Engineer: The target is a CsgH-like domain-containing protein from Burkholderia: MVGIHDLNAYFDIAASAGGVNIVPHVQAAAPVDVSYSLRITKTGGAGSASLTRSGESRLAGGEDRPLATMRLSVDSGDICKATLVLHVNGEHAEYSVDCNPQRASN

The starting antibody Fv, numbered sequentially along each chain, is: VH: QVQLVQSGAEVKKPGASVKVSCKASGYLFDDDSIHWVRQAPGQGLEWMGRILYDDGYTKYAPRLQDRVTMTRDTSTSTVYMELSSLRSEDTAVYYCARFGGFGLAYWGQGTTVTVSS VL: DVVMTQSPLSLPVTLGQPASISCKSSQSLRIGDDMDALNWFQQRPGQSPRRLIYEATIRDSGVPDRFSGSGSGTDFTLKISRVEAEDVGVYYCMQAYQYPWTFGQGTRLEIK

Analyst: None of these binders has been made or assayed, so all structures and binding effects are predictions.

Engineer: The first trial pairs heavy-chain H:D31I with light-chain L:R30N. On the target, whose residues take no prefix, H:D31 salt-bridges R53, hydrogen-bonds Y36, touches G55 and pairs backbones with E56. The L:R30 backbone bonds to H92. What happens?

Analyst: The pair is expected to reduce affinity. H:I31 holds no lasting contact, L:N30 only grazes H92, and H:Y57 and H:K59 lose D33. Isoleucine probably cannot replace aspartate's polar network.

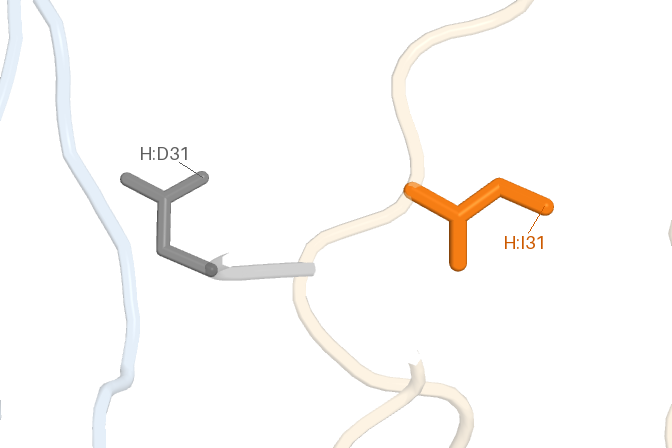
H:D31I, with the old binder overlaid on the new pose; close-ups show old side chains gray, new ones orange and any nearby target residues blue. Dashes in these pictures mark polar contacts in a single prediction; the text follows the consensus of the predictions, so the two can differ.

Engineer: What about H:L52K, H:Y57E, H:K59Y and H:F99K? H:L52 lies along E56 to R58, H:Y57 touches D33 and R58, H:K59 salt-bridges D33, and H:F99 covers S54 to E56.

Analyst: These are expected to reduce affinity greatly. No reliable binding mode emerges, perhaps because three packing residues become charged.

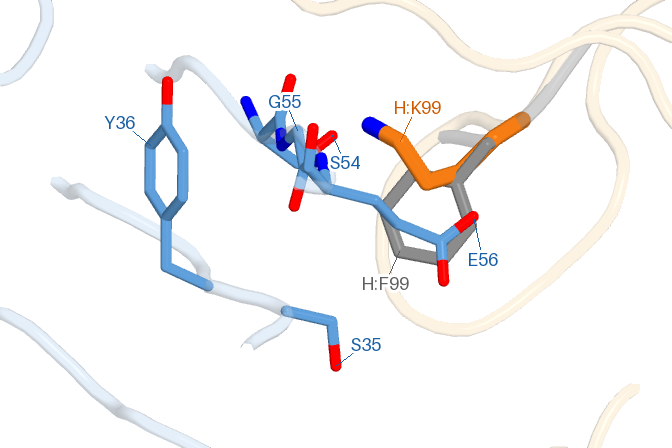
H:F99K overlaid on the earlier pose, near S54, G55 and E56.

Engineer: Next come H:D31M, H:G100R, H:F102L and L:G32K. H:D31 holds its polar network and H:F102 rests on S35 to S37. H:G100 grazes S54, while L:G32 skims H92 and E94.

Analyst: A large reduction in affinity is expected. The antibody's placement becomes uncertain, so contacts cannot identify a culprit.

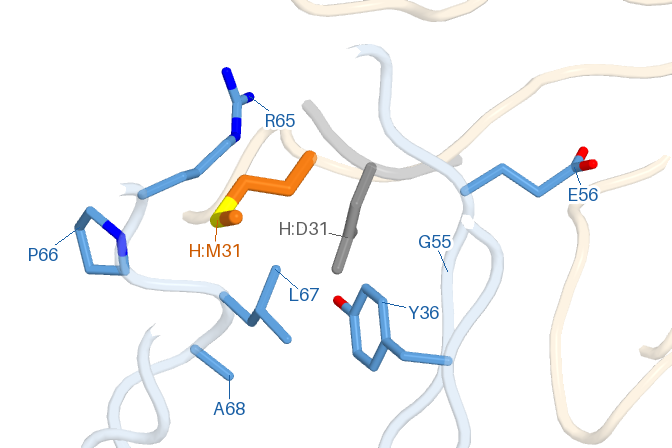
H:D31M with Y36, G55, E56 and L67.

Engineer: And H:D54E with H:F99Y? H:D54 has no stable partner, and H:F99 covers S54 to E56.

Analyst: Predicted affinity is about unchanged, so the incumbent stays. H:Y99 covers the same stretch and H:E54 brushes R65, while H:Y57 and H:K59 lose D33. Tyrosine appears tolerated.

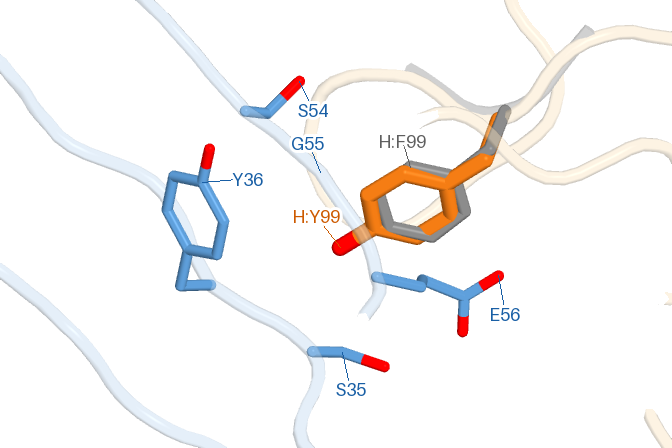
H:F99Y with Y36 and S54 to E56.

Engineer: H:F99L and H:F102S replace the rings lying on S54 to E56 and S35 to S37. How does that fare?

Analyst: It is expected to reduce affinity sharply, leaving no dependable pose. Those strands, rich in small residues, may need broad rings to cover them.

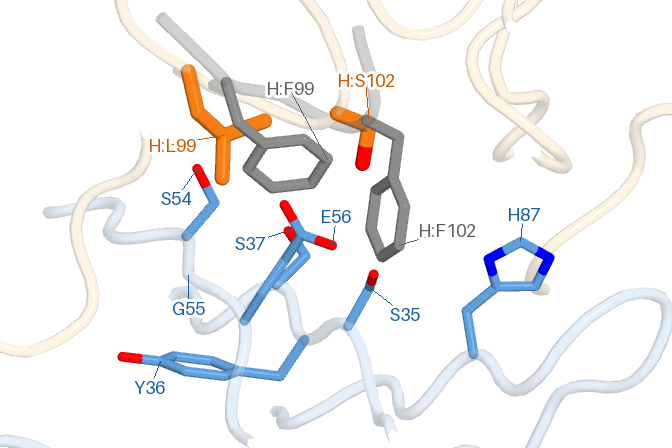
H:F99L and H:F102S with S35 to S37 and S54 to E56.

Engineer: Consider H:L52H, H:Y57E, H:F102Y and L:A96N. H:L52 and H:Y57 both touch R58, H:F102 covers S35 to S37, and L:A96 grazes H87.

Analyst: Expected affinity falls steeply. The complex is unresolved, though a glutamate near the target's acidic D33 could be unfavorable.

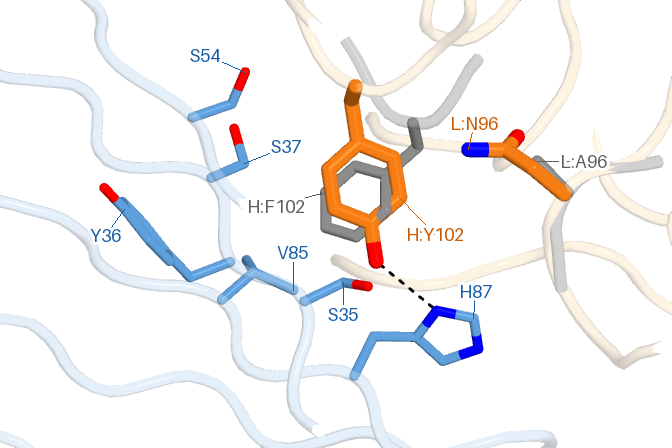
H:F102Y and L:A96N with S35 to S37, V85 and H87.

Engineer: What of H:F29E, H:D31E, L:I31K and L:M35E? H:F29 grazes R53, which H:D31 salt-bridges. L:I31 skims V85, H87 and H92, and L:M35 leans on V85.

Analyst: This set is expected to reduce affinity. H:E31 keeps its Y36 packing and E56 backbone bond but loses the salt bridge and Y36 hydrogen bond, suggesting that length matters as well as charge. H:E29 disengages and L:E35 makes only glancing contacts, although L:K31 and L:Y97 engage H92.

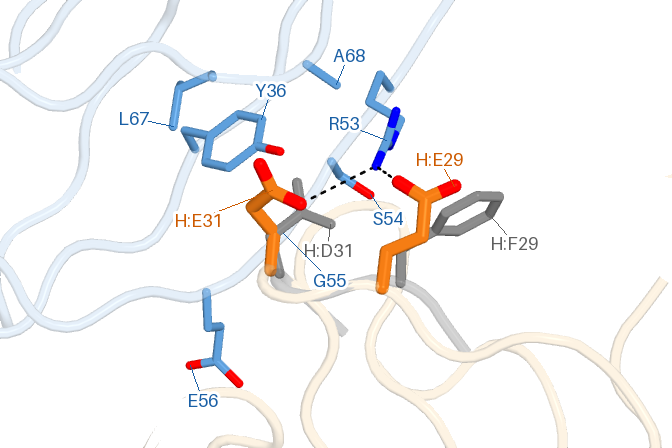
H:D31E and H:F29E with Y36, R53 and E56.

Engineer: Now take H:H35Y, L:E55Y, L:Y97L and L:Q98N. H:H35 hydrogen-bonds E56 and L:E55 salt-bridges R39. L:Y97 bonds to H87 and G90, which L:Q98 brushes.

Analyst: Affinity is expected to hold roughly level, and the swaps are not kept. H:Y35 still bonds to E56, L:Y55 bonds to S37, and L:L97 retains the backbone bond to H87. H:D55 gains a salt bridge to R58 as H:K59 loses its own, so gains and losses may cancel.

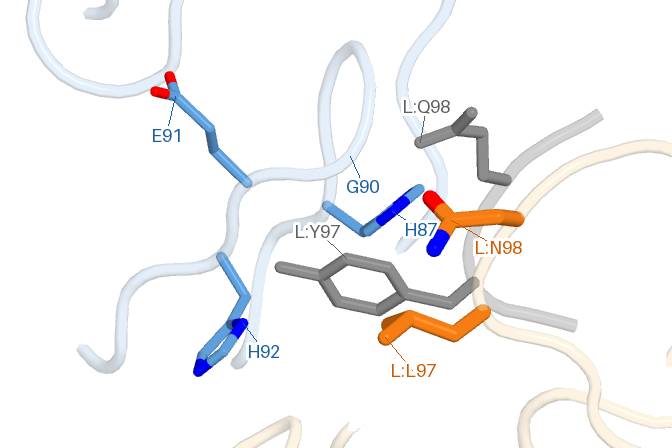
L:Y97L and L:Q98N with H87, G90 and H92.

Engineer: H:F99H and H:F102Y change the rings over S54 to E56 and S35 to S37. What follows?

Analyst: Together they are expected to reduce affinity substantially. No trustworthy pose remains, so aromatic shape alone seems insufficient, and the added polarity may be costly.

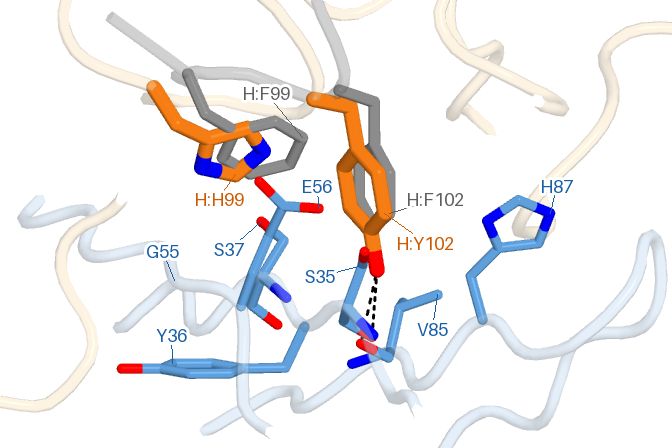
H:F99H and H:F102Y with Y36, E56, V85 and H87.

Engineer: How about H:Y53F and L:A96G? H:Y53 has no persistent contact, and L:A96 just reaches H87.

Analyst: The pair is expected to enhance affinity and becomes the incumbent. Neither new residue holds the target, but L:I31 settles against V85 and L:M35 against R39. The effect may be indirect, through a shift in neighboring loops.

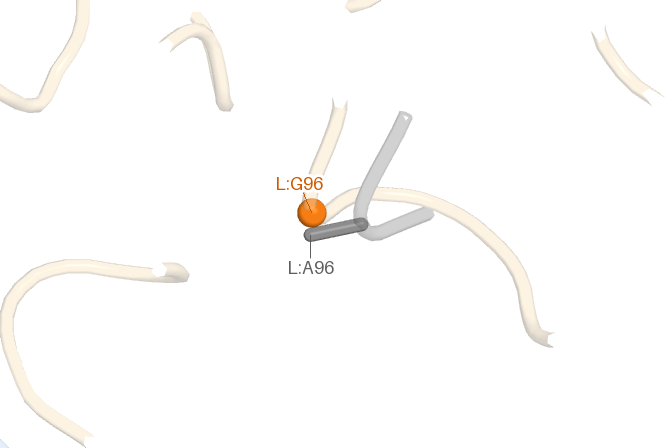
L:A96G, with no target residue close enough to draw.

Engineer: Next are L:D33S and L:I58L. L:D33 bonds to E94 through its backbone, with the two acids close together, and L:I58 rests against R39.

Analyst: Enhanced affinity is expected, and both swaps carry forward. L:S33 keeps the backbone bond and adds another hydrogen bond to E94, L:L58 still meets R39, and H:D55 salt-bridges R58. Relief of charge repulsion is a likely contributor.

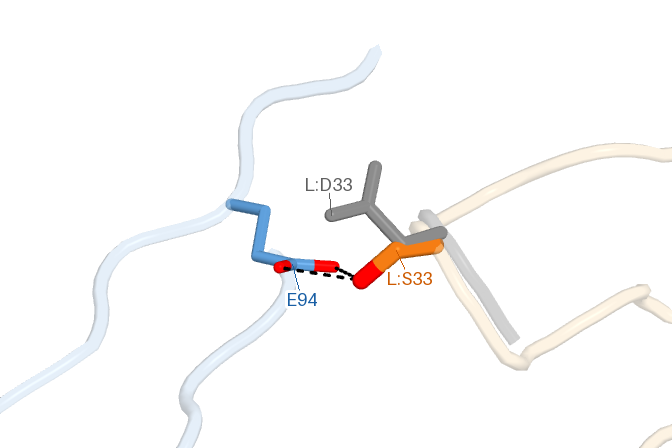
L:D33S with E94.

Engineer: And H:F99L with L:I31L? H:F99 covers S54 to E56, while L:I31 touches V85 and H92.

Analyst: Against the incumbent, this is expected to reduce affinity. H:L99 loses S54, L:L31 trades H92 for H87, and H:H35 loses its E56 bond, despite some new packing elsewhere. Leucine probably covers too little of the strand.

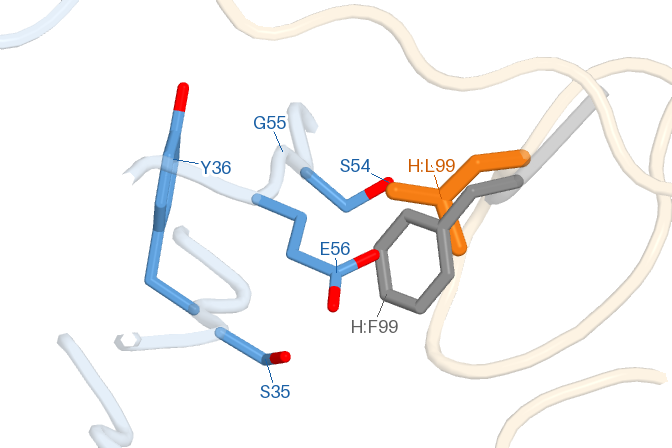
H:F99L with S54, G55 and E56.

Engineer: Take H:D31Y, H:S33K, H:F102L and L:L58D. H:D31 holds Y36, R53 and E56, and H:S33 hydrogen-bonds E56. H:F102 covers S35 to S37 and H87, and L:L58 meets R39.

Analyst: Predicted affinity drops heavily, with no clear binding arrangement. Larger residues at H:31 and H:33 may crowd the strand around E56.

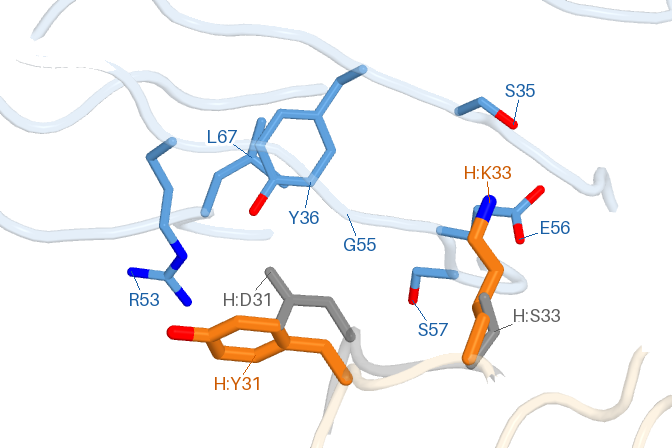
H:D31Y and H:S33K overlaid on the earlier pose, near Y36, R53 and E56.

Engineer: What do H:F99Y and H:F102P do? The old rings cover S54 to E56, and S35 to S37 plus H87.

Analyst: They are expected to reduce affinity. H:Y99 keeps its strand and adds S35, but H:P102 merely brushes S37, and light-chain contacts to V85, S37 and H92 disappear. Since tyrosine seemed tolerated earlier, proline is the likelier cause.

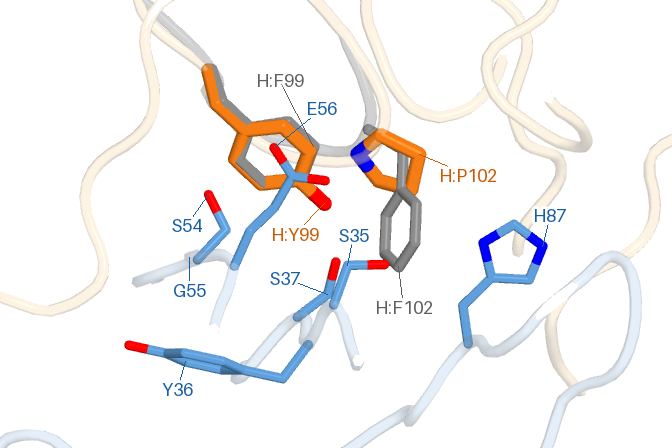
H:F99Y and H:F102P with S35 to S37, E56 and H87.

Engineer: Another trial combines H:D55S, H:F99Y, L:S33K and L:L58I. H:D55 salt-bridges R58, H:F99 covers S54 to E56, L:S33 bonds to E94, and L:L58 meets R39.

Analyst: This combination is expected to enhance affinity, making it the incumbent. H:Y99 adds a hydrogen bond to the Y36 backbone, H:F102 extends to V85 and H92, and L:Y97 leans on H92. L:K33 keeps the backbone bond to E94, and L:I58 keeps R39. The gains apparently outweigh lost salt bridges to R58, E56 and D33 and the lost L:R30 bond to H92, though no single swap can be credited.

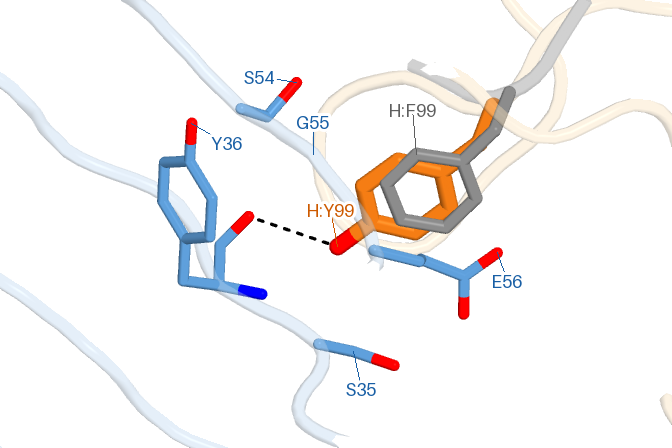
H:F99Y with S35, Y36 and S54 to E56.

Engineer: What about H:S33T and H:Y99R? H:S33 bonds to E56, while H:Y99 bonds to Y36 and covers S54 to E56.

Analyst: Affinity is expected to be much reduced. H:R99 salt-bridges E56 and bonds to S35, and other salt bridges form, yet H:T33 only grazes E56 and H:H35 loses its bond there. Charge pairing seems a poor substitute for the ring and these hydrogen bonds.

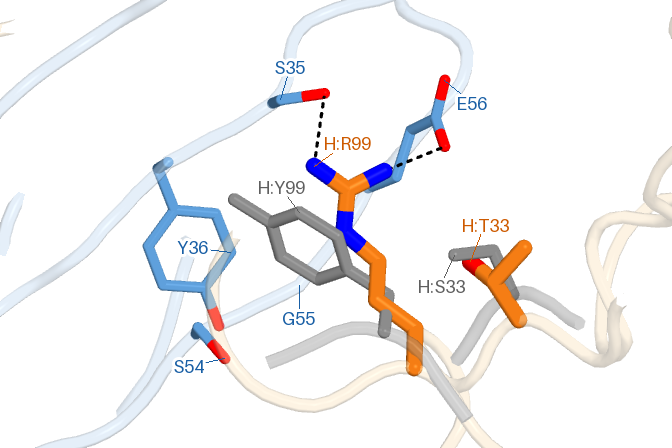
H:Y99R and H:S33T with S35, Y36 and E56.

Engineer: And H:D32R, H:S33D, H:Y57A and L:G32K? H:D32 brushes E56, H:S33 bonds to it, H:Y57 rests on R58, and L:G32 skims E94.

Analyst: They are expected to reduce affinity severely. The pose is too uncertain to read, but aspartate at H:33 could repel E56.

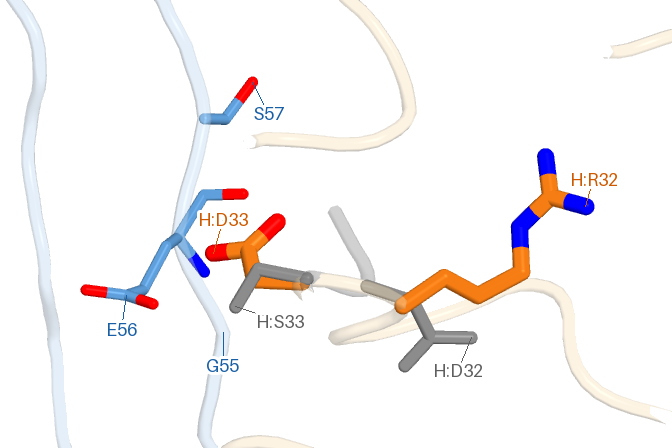
H:S33D and H:D32R overlaid on the earlier pose, near G55, E56 and S57.

Engineer: Which design comes out best overall?

Analyst: The one carrying H:Y53F, H:D55S, H:F99Y, L:D33K and L:A96G. Its interface is confidently modelled, and it is expected to enhance affinity greatly over the start: VH: QVQLVQSGAEVKKPGASVKVSCKASGYLFDDDSIHWVRQAPGQGLEWMGRILFDSGYTKYAPRLQDRVTMTRDTSTSTVYMELSSLRSEDTAVYYCARYGGFGLAYWGQGTTVTVSS VL: DVVMTQSPLSLPVTLGQPASISCKSSQSLRIGKDMDALNWFQQRPGQSPRRLIYEATIRDSGVPDRFSGSGSGTDFTLKISRVEAEDVGVYYCMQGYQYPWTFGQGTRLEIK

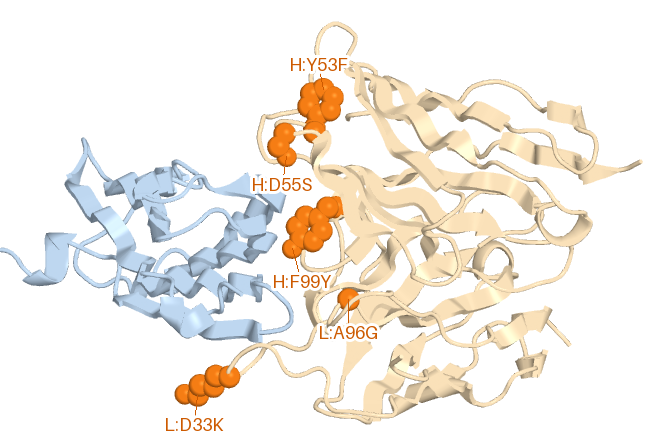
The final complex, with the target pale blue, the binder pale orange and side chains that differ from the start as orange spheres.

Engineer: So what does this target want from a binder?

Analyst: The predictions favor broad rings over the strands at S35 to S37 and S54 to E56: tyrosine or phenylalanine at H:99, and phenylalanine at H:102. They favor aspartate at H:31 for Y36 and R53, and hydrogen-bond donors around E56, namely small H:S33 with H:H35 and L:Y99. H:L52 and H:Y57 supply packing against R58, while hydrophobic L:I31 and L:M35 cover V85. Beside E94, serine or lysine at L:33 appears preferable to an acid.

They disfavor losing either central ring, enlarging H:31 or H:33, and putting charges in place of packing residues. Extra salt bridges seem to matter less than close fit. Every trial combines swaps, so each preference for a single position remains an inference.